# Substitutions in a helical minibinder against Interference hedgehog

The starting design is a 74-residue minibinder whose first and third helices lie against strands and loops of its target, a fibronectin type-III domain of Interference hedgehog from Drosophila melanogaster. All structures and binding outcomes here are computed predictions, and none has been measured at the bench.

Target sequence: PPTPPNVTRLSDESVMLRWMVPRNDGLPIVIFKVQYRMVGKRKNWQTTNDNIPYGKPKWNSELGKSFTASVTDLKPQHTYRFRILAVYSNNDNKESNTSAKFYLQPG

Starting design: DSTAQWNRLLDLADDAQNLAELERARQKYLRAFERAERNGMSDEQYRNFIQLAVELEQDRQLLEAKEAKRRAQQ

Predicted starting complex, target first:
């Protein structure tokens, strides 16, 4: 399964996510989807419209493949959690562990 | 699986609106922690559990402060 994403601030309304898939055998991953939620509010997990292809990693290494994505249209001064959904060739989905809380600093 | 259980535990903690709901999340956290200890806990699992314990205590303090403020305004 993918690692929980590492989260960094891009702007007061956006973040960059980084994750990797370790070198493990398993069903082929086709794409990743990004999911997020606002903490402390009655908000459901949301899935962005982006599909991140497994076949185009940002980085290959002996430890595995690394990927990035951005999430935009976030609200500053709010806390979020993020996770990665791996979609496999048989249409099964597997979530990463959820990230730590991330407070989006205003500009 | 363990990822799904972990993610649901975080959701439960994040959804807590009052001290009673947060205490239920803490009890589920404690049971999960005990199971992980019995089954052999990786360093990554240990860090995750410690992080959630910190978050739960911070959330408890925030909810207590909110309740104290509301009682003072009645």
């Amino acid at each position: 399964p993918p690692t929980p994403p590492n989260v960094t601030r891009l702007s007061d309304e956006s973040v960059m996510l980084r994750w990797m898939v370790p070198r493990n055998d398993g069903l082929p991953i086709v794409i990743f989807k990004v999911q997020y939620r606002m903490v402390g509010k009655r908000k459901n997990w949301q899935t962005t419209n982006d599909n991140i292809p497994y076949g185009k990693p940002k980085w290959n290494s002996e430890l595995g493949k690394s990927f990035t994505a951005s999430v935009t249209d976030l609200k500053p001064q709010h806390t979020y959690r993020f996770r990665i959904l791996a979609v496999y060739s048989n249409n099964d989905n597997k979530e990463s562990n959820t990230s730590a809380k991330f407070y989006l600093q205003p500009g | 699986d363990s990822t799904a259980q972990w993610n649901r535990l975080l959701d439960l903690a994040d959804d807590a609106q009052n001290l009673a709901e947060l205490e239920r999340a803490r009890q589920k956290y404690l049971r999960a922690f005990e199971r992980a200890e019995r089954n052999g806990m990786s360093d990554e699992q240990y860090r995750n559990f410690i992080q959630l314990a910190v978050e739960l205590e911070q959330d408890r303090q925030l909810l207590e402060a909110k309740e104290a403020k509301r009682r003072a305004q009645q």

Early in helix 1, binder Thr3, Trp6 and Asn7 meet the target stretch from Glu95 to Thr98, and binder Leu10 rests on target Arg81 and Thr98. Elsewhere, acids face bases: binder Asp11 and Asp15 pair with target Arg37, binder Asp14 and Glu55 with target Arg81, and binder Asp59 with target Lys101.

Each variant is made from, and compared with, the best design so far, called the current lead. All substitutions are in the binder.

## Asp14 to Asn and Glu55 to Lys

Asp14 in helix 1 lies against target Val39 and Arg81, and both it and Glu55 in helix 3 form salt bridges to that arginine. With Asn and Lys in their places, predicted binding is greatly reduced.

No reliable bound arrangement emerges. A likely reason is that the arginine loses its acidic partners and faces a like charge instead.

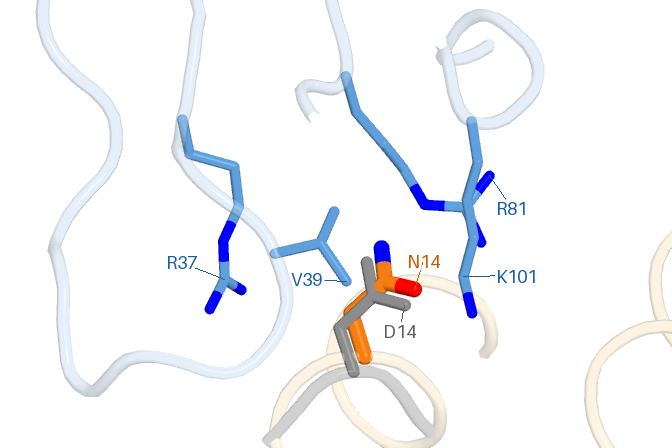
Asp14 to Asn, overlaid on the earlier pose, with the old side chain gray, the new one orange, and target Arg37, Val39, Arg81 and Lys101 blue. In every panel, a dashed line is a polar contact in that particular model; the discussion ignores those that don't recur across predictions.

## Asp14 to Gly and Glu55 to Gln

The same partners of target Arg81 now become Gly and Gln. This variant falls far behind in the prediction and cannot be placed with confidence. No positive charge is added, so losing the acids may be enough, although glycine could also loosen the helix.

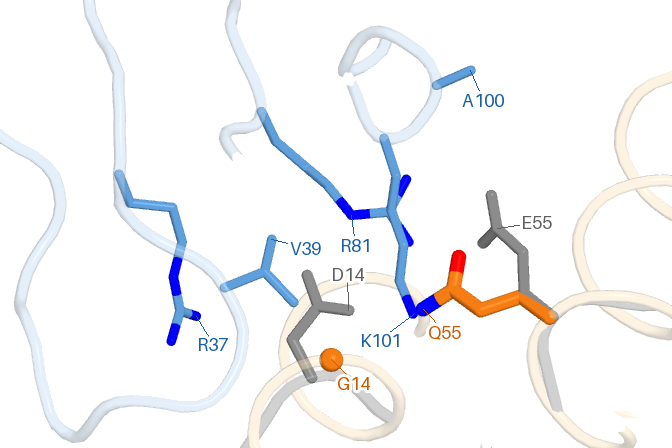
Asp14 to Gly and Glu55 to Gln, overlaid on the earlier pose near target Arg37, Val39, Arg81 and Lys101.

## Trp6 to Tyr and Gln17 to Pro

Trp6, which rests on target Asn97 from helix 1, becomes Tyr. Gln17, a loop residue grazing target Gly40 and Arg42, becomes Pro. Predicted binding is greatly improved, and this variant becomes the current lead.

Tyr6 still lies on target Asn97, which gains a hydrogen bond from binder Asn48, while Pro17 just brushes target Lys41. The smaller ring may let helix 3 approach, or proline may steady the loop; their contributions cannot be separated.

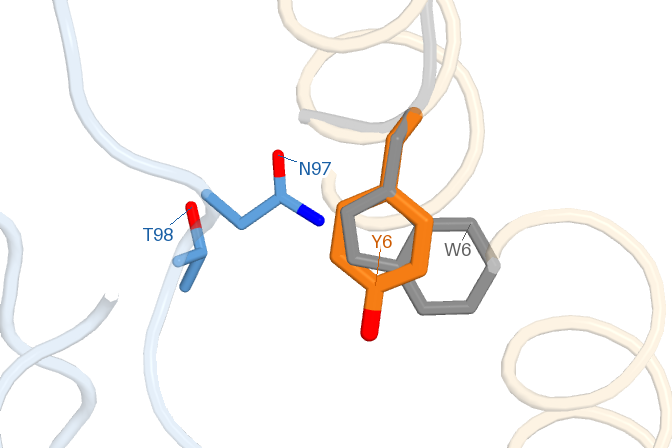
Trp6 to Tyr beside target Asn97 and Thr98.

## Asn7 to Ser and Asp59 to Ala

Asn7 in helix 1 hydrogen-bonds to target Glu95 and Thr98 and to the backbone of target Ser96 and Thr98. Asp59 in helix 3 pairs with target Lys101. When they become Ser and Ala, the modelled interface deteriorates sharply.

Ser7 bonds to target Arg83 instead, Ala59 makes no lasting contact, and binder Thr3 loses its hydrogen bond to target Asn97. Serine is probably too short to reproduce the amide's network, and new contacts around target Arg37 and Gly40 do not offset the combined losses.

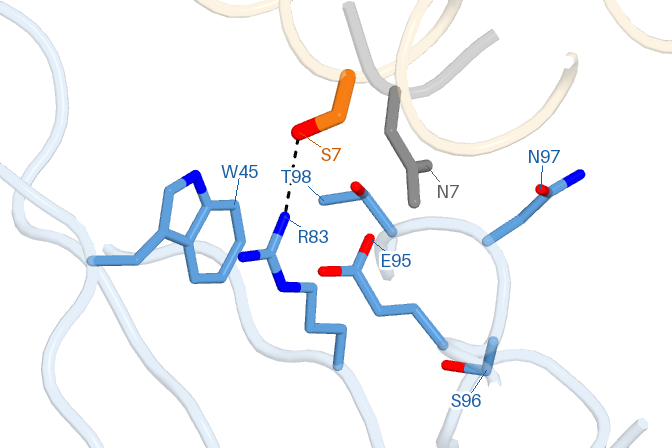
Asn7 to Ser with target Trp45, Arg83 and Glu95 through Thr98.

## Thr3 to Ser and Glu64 to Ala

Thr3 in helix 1 sits against target Glu95 through Asn97 and hydrogen-bonds to the last, while Glu64 in helix 3 has no stable target contact. Changing them to Ser and Ala leaves predicted binding essentially unchanged, and the current lead stays.

Ser3 keeps the hydrogen bond, suggesting that threonine's hydroxyl matters more than its methyl group.

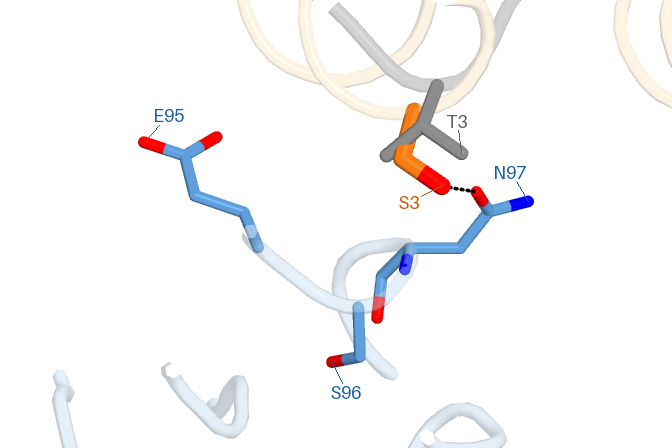
Thr3 to Ser beside target Glu95, Ser96 and Asn97.

## Asp14 to His and Glu55 to Gln

His and Gln replace the acids that pair with target Arg81. The variant is predicted to bind much more weakly, and its position on the target is uncertain. Histidine is bulky and mostly neutral, so the arginine is presumably again left without a countercharge.

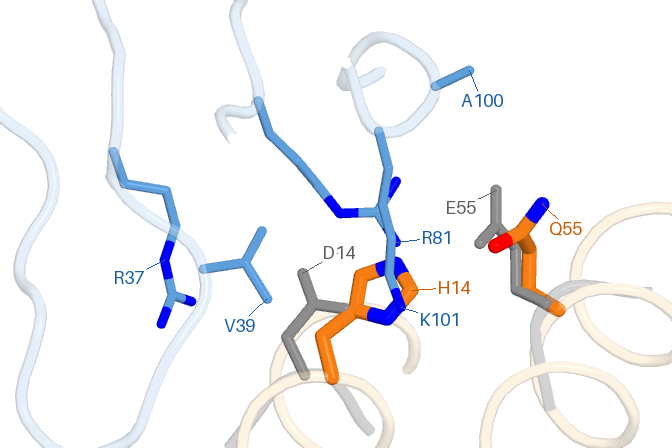
Asp14 to His and Glu55 to Gln, overlaid on the earlier pose near target Arg37, Val39, Arg81 and Lys101.

## Ala13 to Ile and Ile50 to Met

Ala13 in helix 1 becomes Ile, and Ile50 in helix 3 becomes Met; neither original residue consistently touches the target. The pair comes out ahead in the prediction and joins the current lead.

The new residues make no regular target contact either, so contacts do not explain the gain. Better packing within the binder is one possibility.

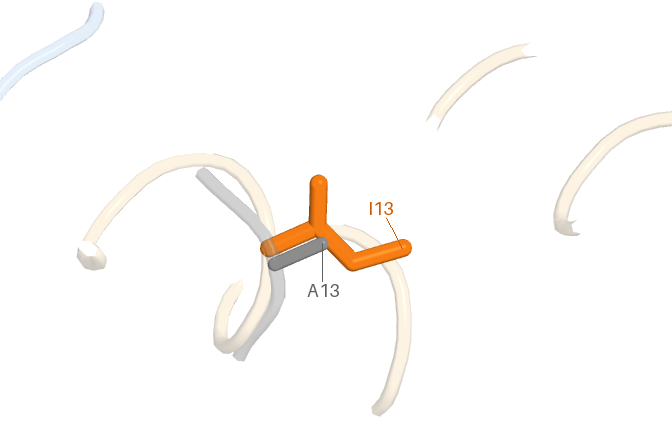
Ala13 to Ile, with no target residue near enough to show.

## Thr3 to Gln and Asp15 to Glu

In helix 1, Gln replaces Thr3, which hydrogen-bonds to target Asn97, and Glu replaces Asp15, which pairs with target Arg37. Predicted binding is strongly reduced.

Gln3 touches the asparagine without the hydrogen bond. Glu15 only skims the arginine, which now pairs with binder Asp14. Both side chains may be too long for their sites: keeping a charge does not guarantee keeping a salt bridge.

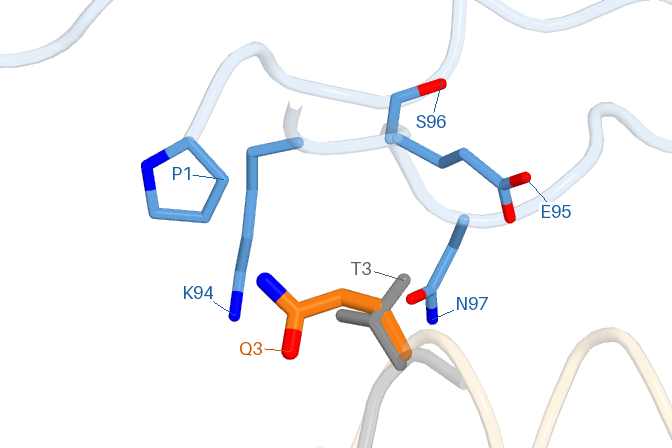
Thr3 to Gln with target Pro1 and Lys94 through Asn97.

## Tyr6 to Arg and Asp14 to Glu

Tyr6, lying on target Asn97, becomes Arg, while Asp14, which contacts target Val39 and Arg81, becomes Glu. The prediction puts this variant far behind the current lead.

Yet Glu14 keeps the salt bridge, and Arg6 still meets target Asn97 while adding a hydrogen bond to the backbone of target Thr98. These contacts do not account for the loss. Possible causes are strain in the longer acid or added positive charge near a basic surface.

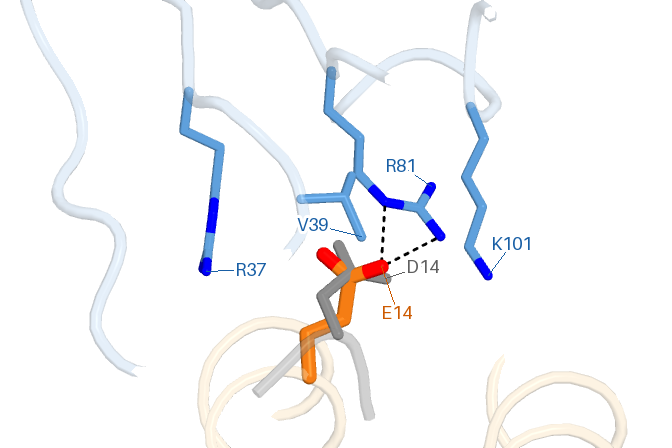
Asp14 to Glu among target Arg37, Val39, Arg81 and Lys101.

## Asp14 to Gln and Asn48 to Gln

Glutamine replaces both Asp14, a partner of target Arg81, and Asn48, which hydrogen-bonds to target Asn97 from helix 3. Predicted binding drops steeply, with no dependable pose. A neutral amide cannot form the salt bridge, and extra length at position 48 may also misplace the hydrogen bond.

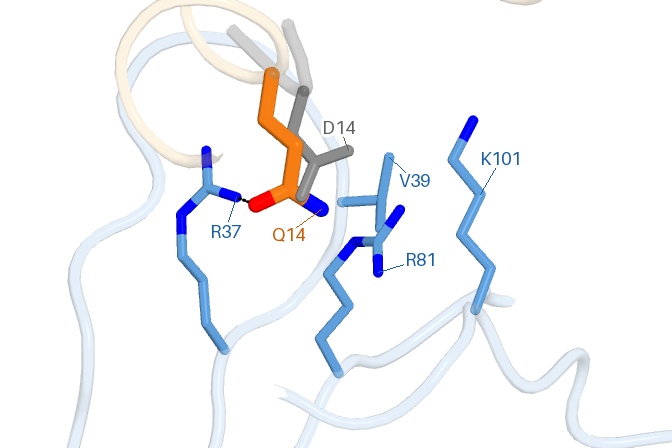
Asp14 to Gln with target Arg37, Val39, Arg81 and Lys101.

## Asn7 to Gln and Gln73 to Lys

Asn7, bonded to target Glu95, Ser96 and Thr98, lengthens to Gln. Gln73, late in helix 3 and without a regular target partner, becomes Lys. The modelled interface deteriorates badly.

Gln7 now lies on target Trp45 and bonds to target Arg83, while binder Thr3 loses its hold on target Ser96 and Asn97. Serine caused a similar shift, which suggests that this site depends on asparagine's particular reach.

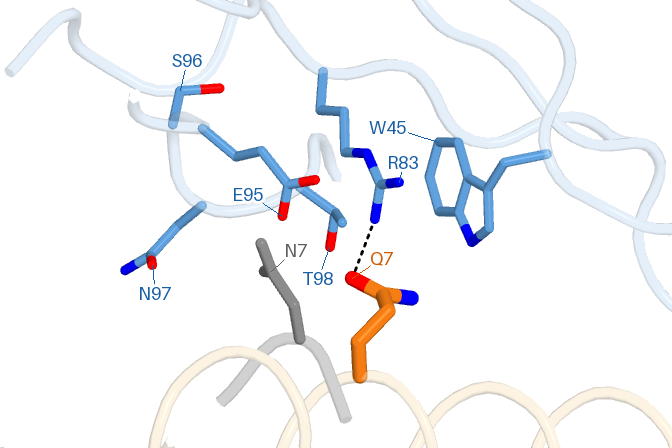
Asn7 to Gln with target Trp45, Arg83 and Glu95 through Thr98.

## Tyr6 to Gln and Asp14 to Arg

Gln takes the place of Tyr6 on target Asn97, and Arg that of Asp14 beside target Val39 and Arg81. Much weaker binding is predicted, and no convincing complex forms. Repulsion between the arginines is a plausible cause, perhaps compounded by losing the aromatic ring.

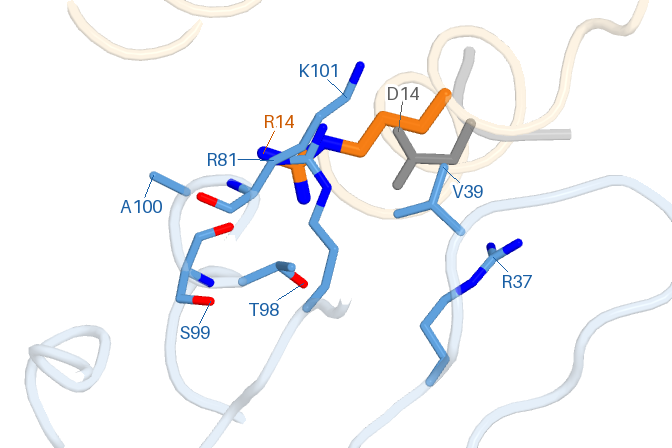
Asp14 to Arg, overlaid on the earlier pose near target Arg37, Val39, Arg81 and Thr98 through Lys101.

## Asp14 to Ile and Asp15 to Leu

Asp14 and Asp15, paired with target Arg81 and Arg37 respectively, become Ile and Leu. The variant trails far behind in the prediction, without a well-defined pose. Although target Val39 offers some nonpolar surface, hydrophobic side chains apparently cannot stand in for the charge pairs.

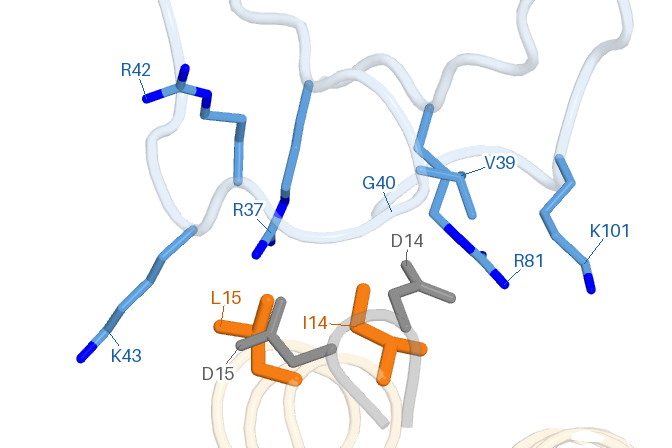
Asp14 to Ile and Asp15 to Leu with target residues including Arg37, Val39, Gly40 and Arg81.

## Tyr6 to Leu and Asp14 to Ser

Here Tyr6, against target Asn97, becomes Leu, and Asp14, against target Val39 and Arg81, becomes Ser. Predicted binding is heavily reduced, and the placement is unresolved. Being small and polar seems insufficient at position 14, though the leucine may share responsibility.

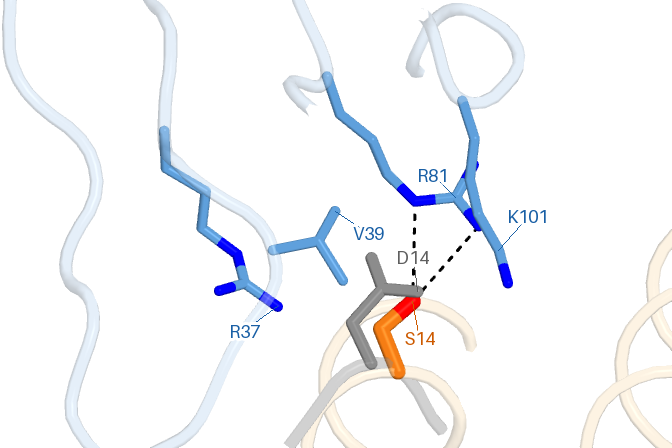
Asp14 to Ser near target Arg37, Val39, Arg81 and Lys101.

## Asp59 to Lys and Gln73 to Ala

In helix 3, Lys replaces Asp59, the partner of target Lys101, and Ala replaces Gln73, which has no lasting target contact. This variant is predicted to bind more weakly.

Neither new residue holds the target, although binder Asp15 gains contact with target Arg42. The lost salt bridge is the likely cost. The setback is milder than in variants altering Asp14, hinting that this pair is less central.

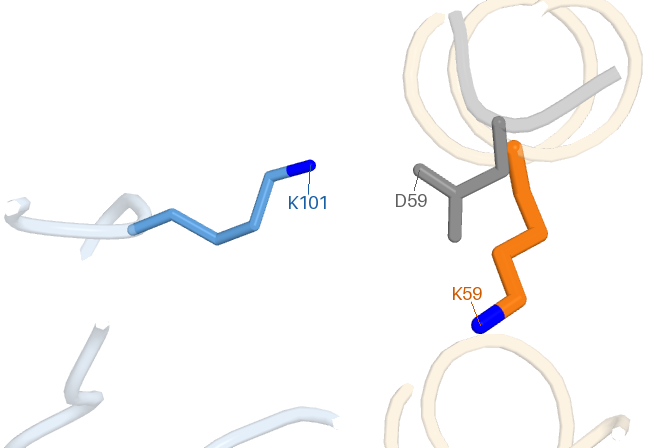
Asp59 to Lys beside target Lys101.

## Pro17 to Val and Phe33 to Arg

Pro17, which in the current lead leans on target Lys41 from its loop, becomes Val. Phe33 in helix 2, without a stable target contact, becomes Arg. Predicted binding is improved, and both substitutions are kept.

Val17 rests on the same lysine and Arg33 finds no regular target partner, so their contacts leave the gain unexplained. A change in loop geometry or within the binder's fold may contribute.

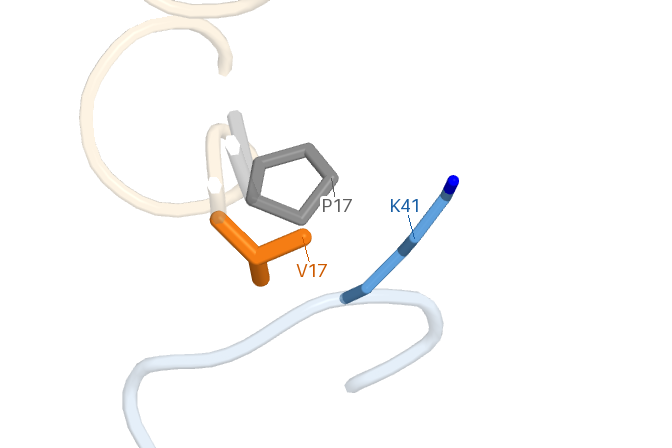
Pro17 to Val beside target Lys41.

## The final design and what the target favors

The best design of the series carries Tyr6, Ile13, Val17, Arg33 and Met50. It comes out far ahead of the start in the prediction, with a confidently modelled interface.

Final design: DSTAQYNRLLDLIDDAVNLAELERARQKYLRARERAERNGMSDEQYRNFMQLAVELEQDRQLLEAKEAKRRAQQ

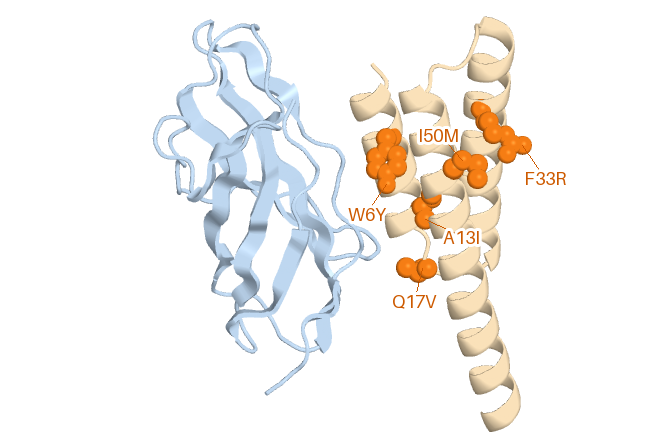
The whole final complex, with the target pale blue, the binder pale orange, and side chains that differ from the start as orange spheres.

The predictions favor an acidic binder face against this basic patch: Asp11 and Asp15 for target Arg37, Asp14 and Glu55 for target Arg81, and Asp59 for target Lys101. In the final model, binder Glu21 also pairs with target Lys41, and the backbone of binder Asp14 bonds to that of target Gly40. Every variant replacing Asp14 is predicted to bind far more weakly, although each also carries another substitution.

Along target Glu95 to Thr98, the predictions favor short hydrogen-bonding side chains: Asn at binder positions 7 and 48, and Thr or Ser at 3. Packing comes from binder Tyr6 on target Asn97, binder Val17 on target Lys41, and the unvaried binder Leu10 on target Arg81 and Thr98. Positions outside the contact surface, such as 13 and 50, can also affect predicted binding.

On this computed evidence, the changes to avoid are neutralizing or reversing the interface acids, and lengthening the short polar side chains that already reach their partners.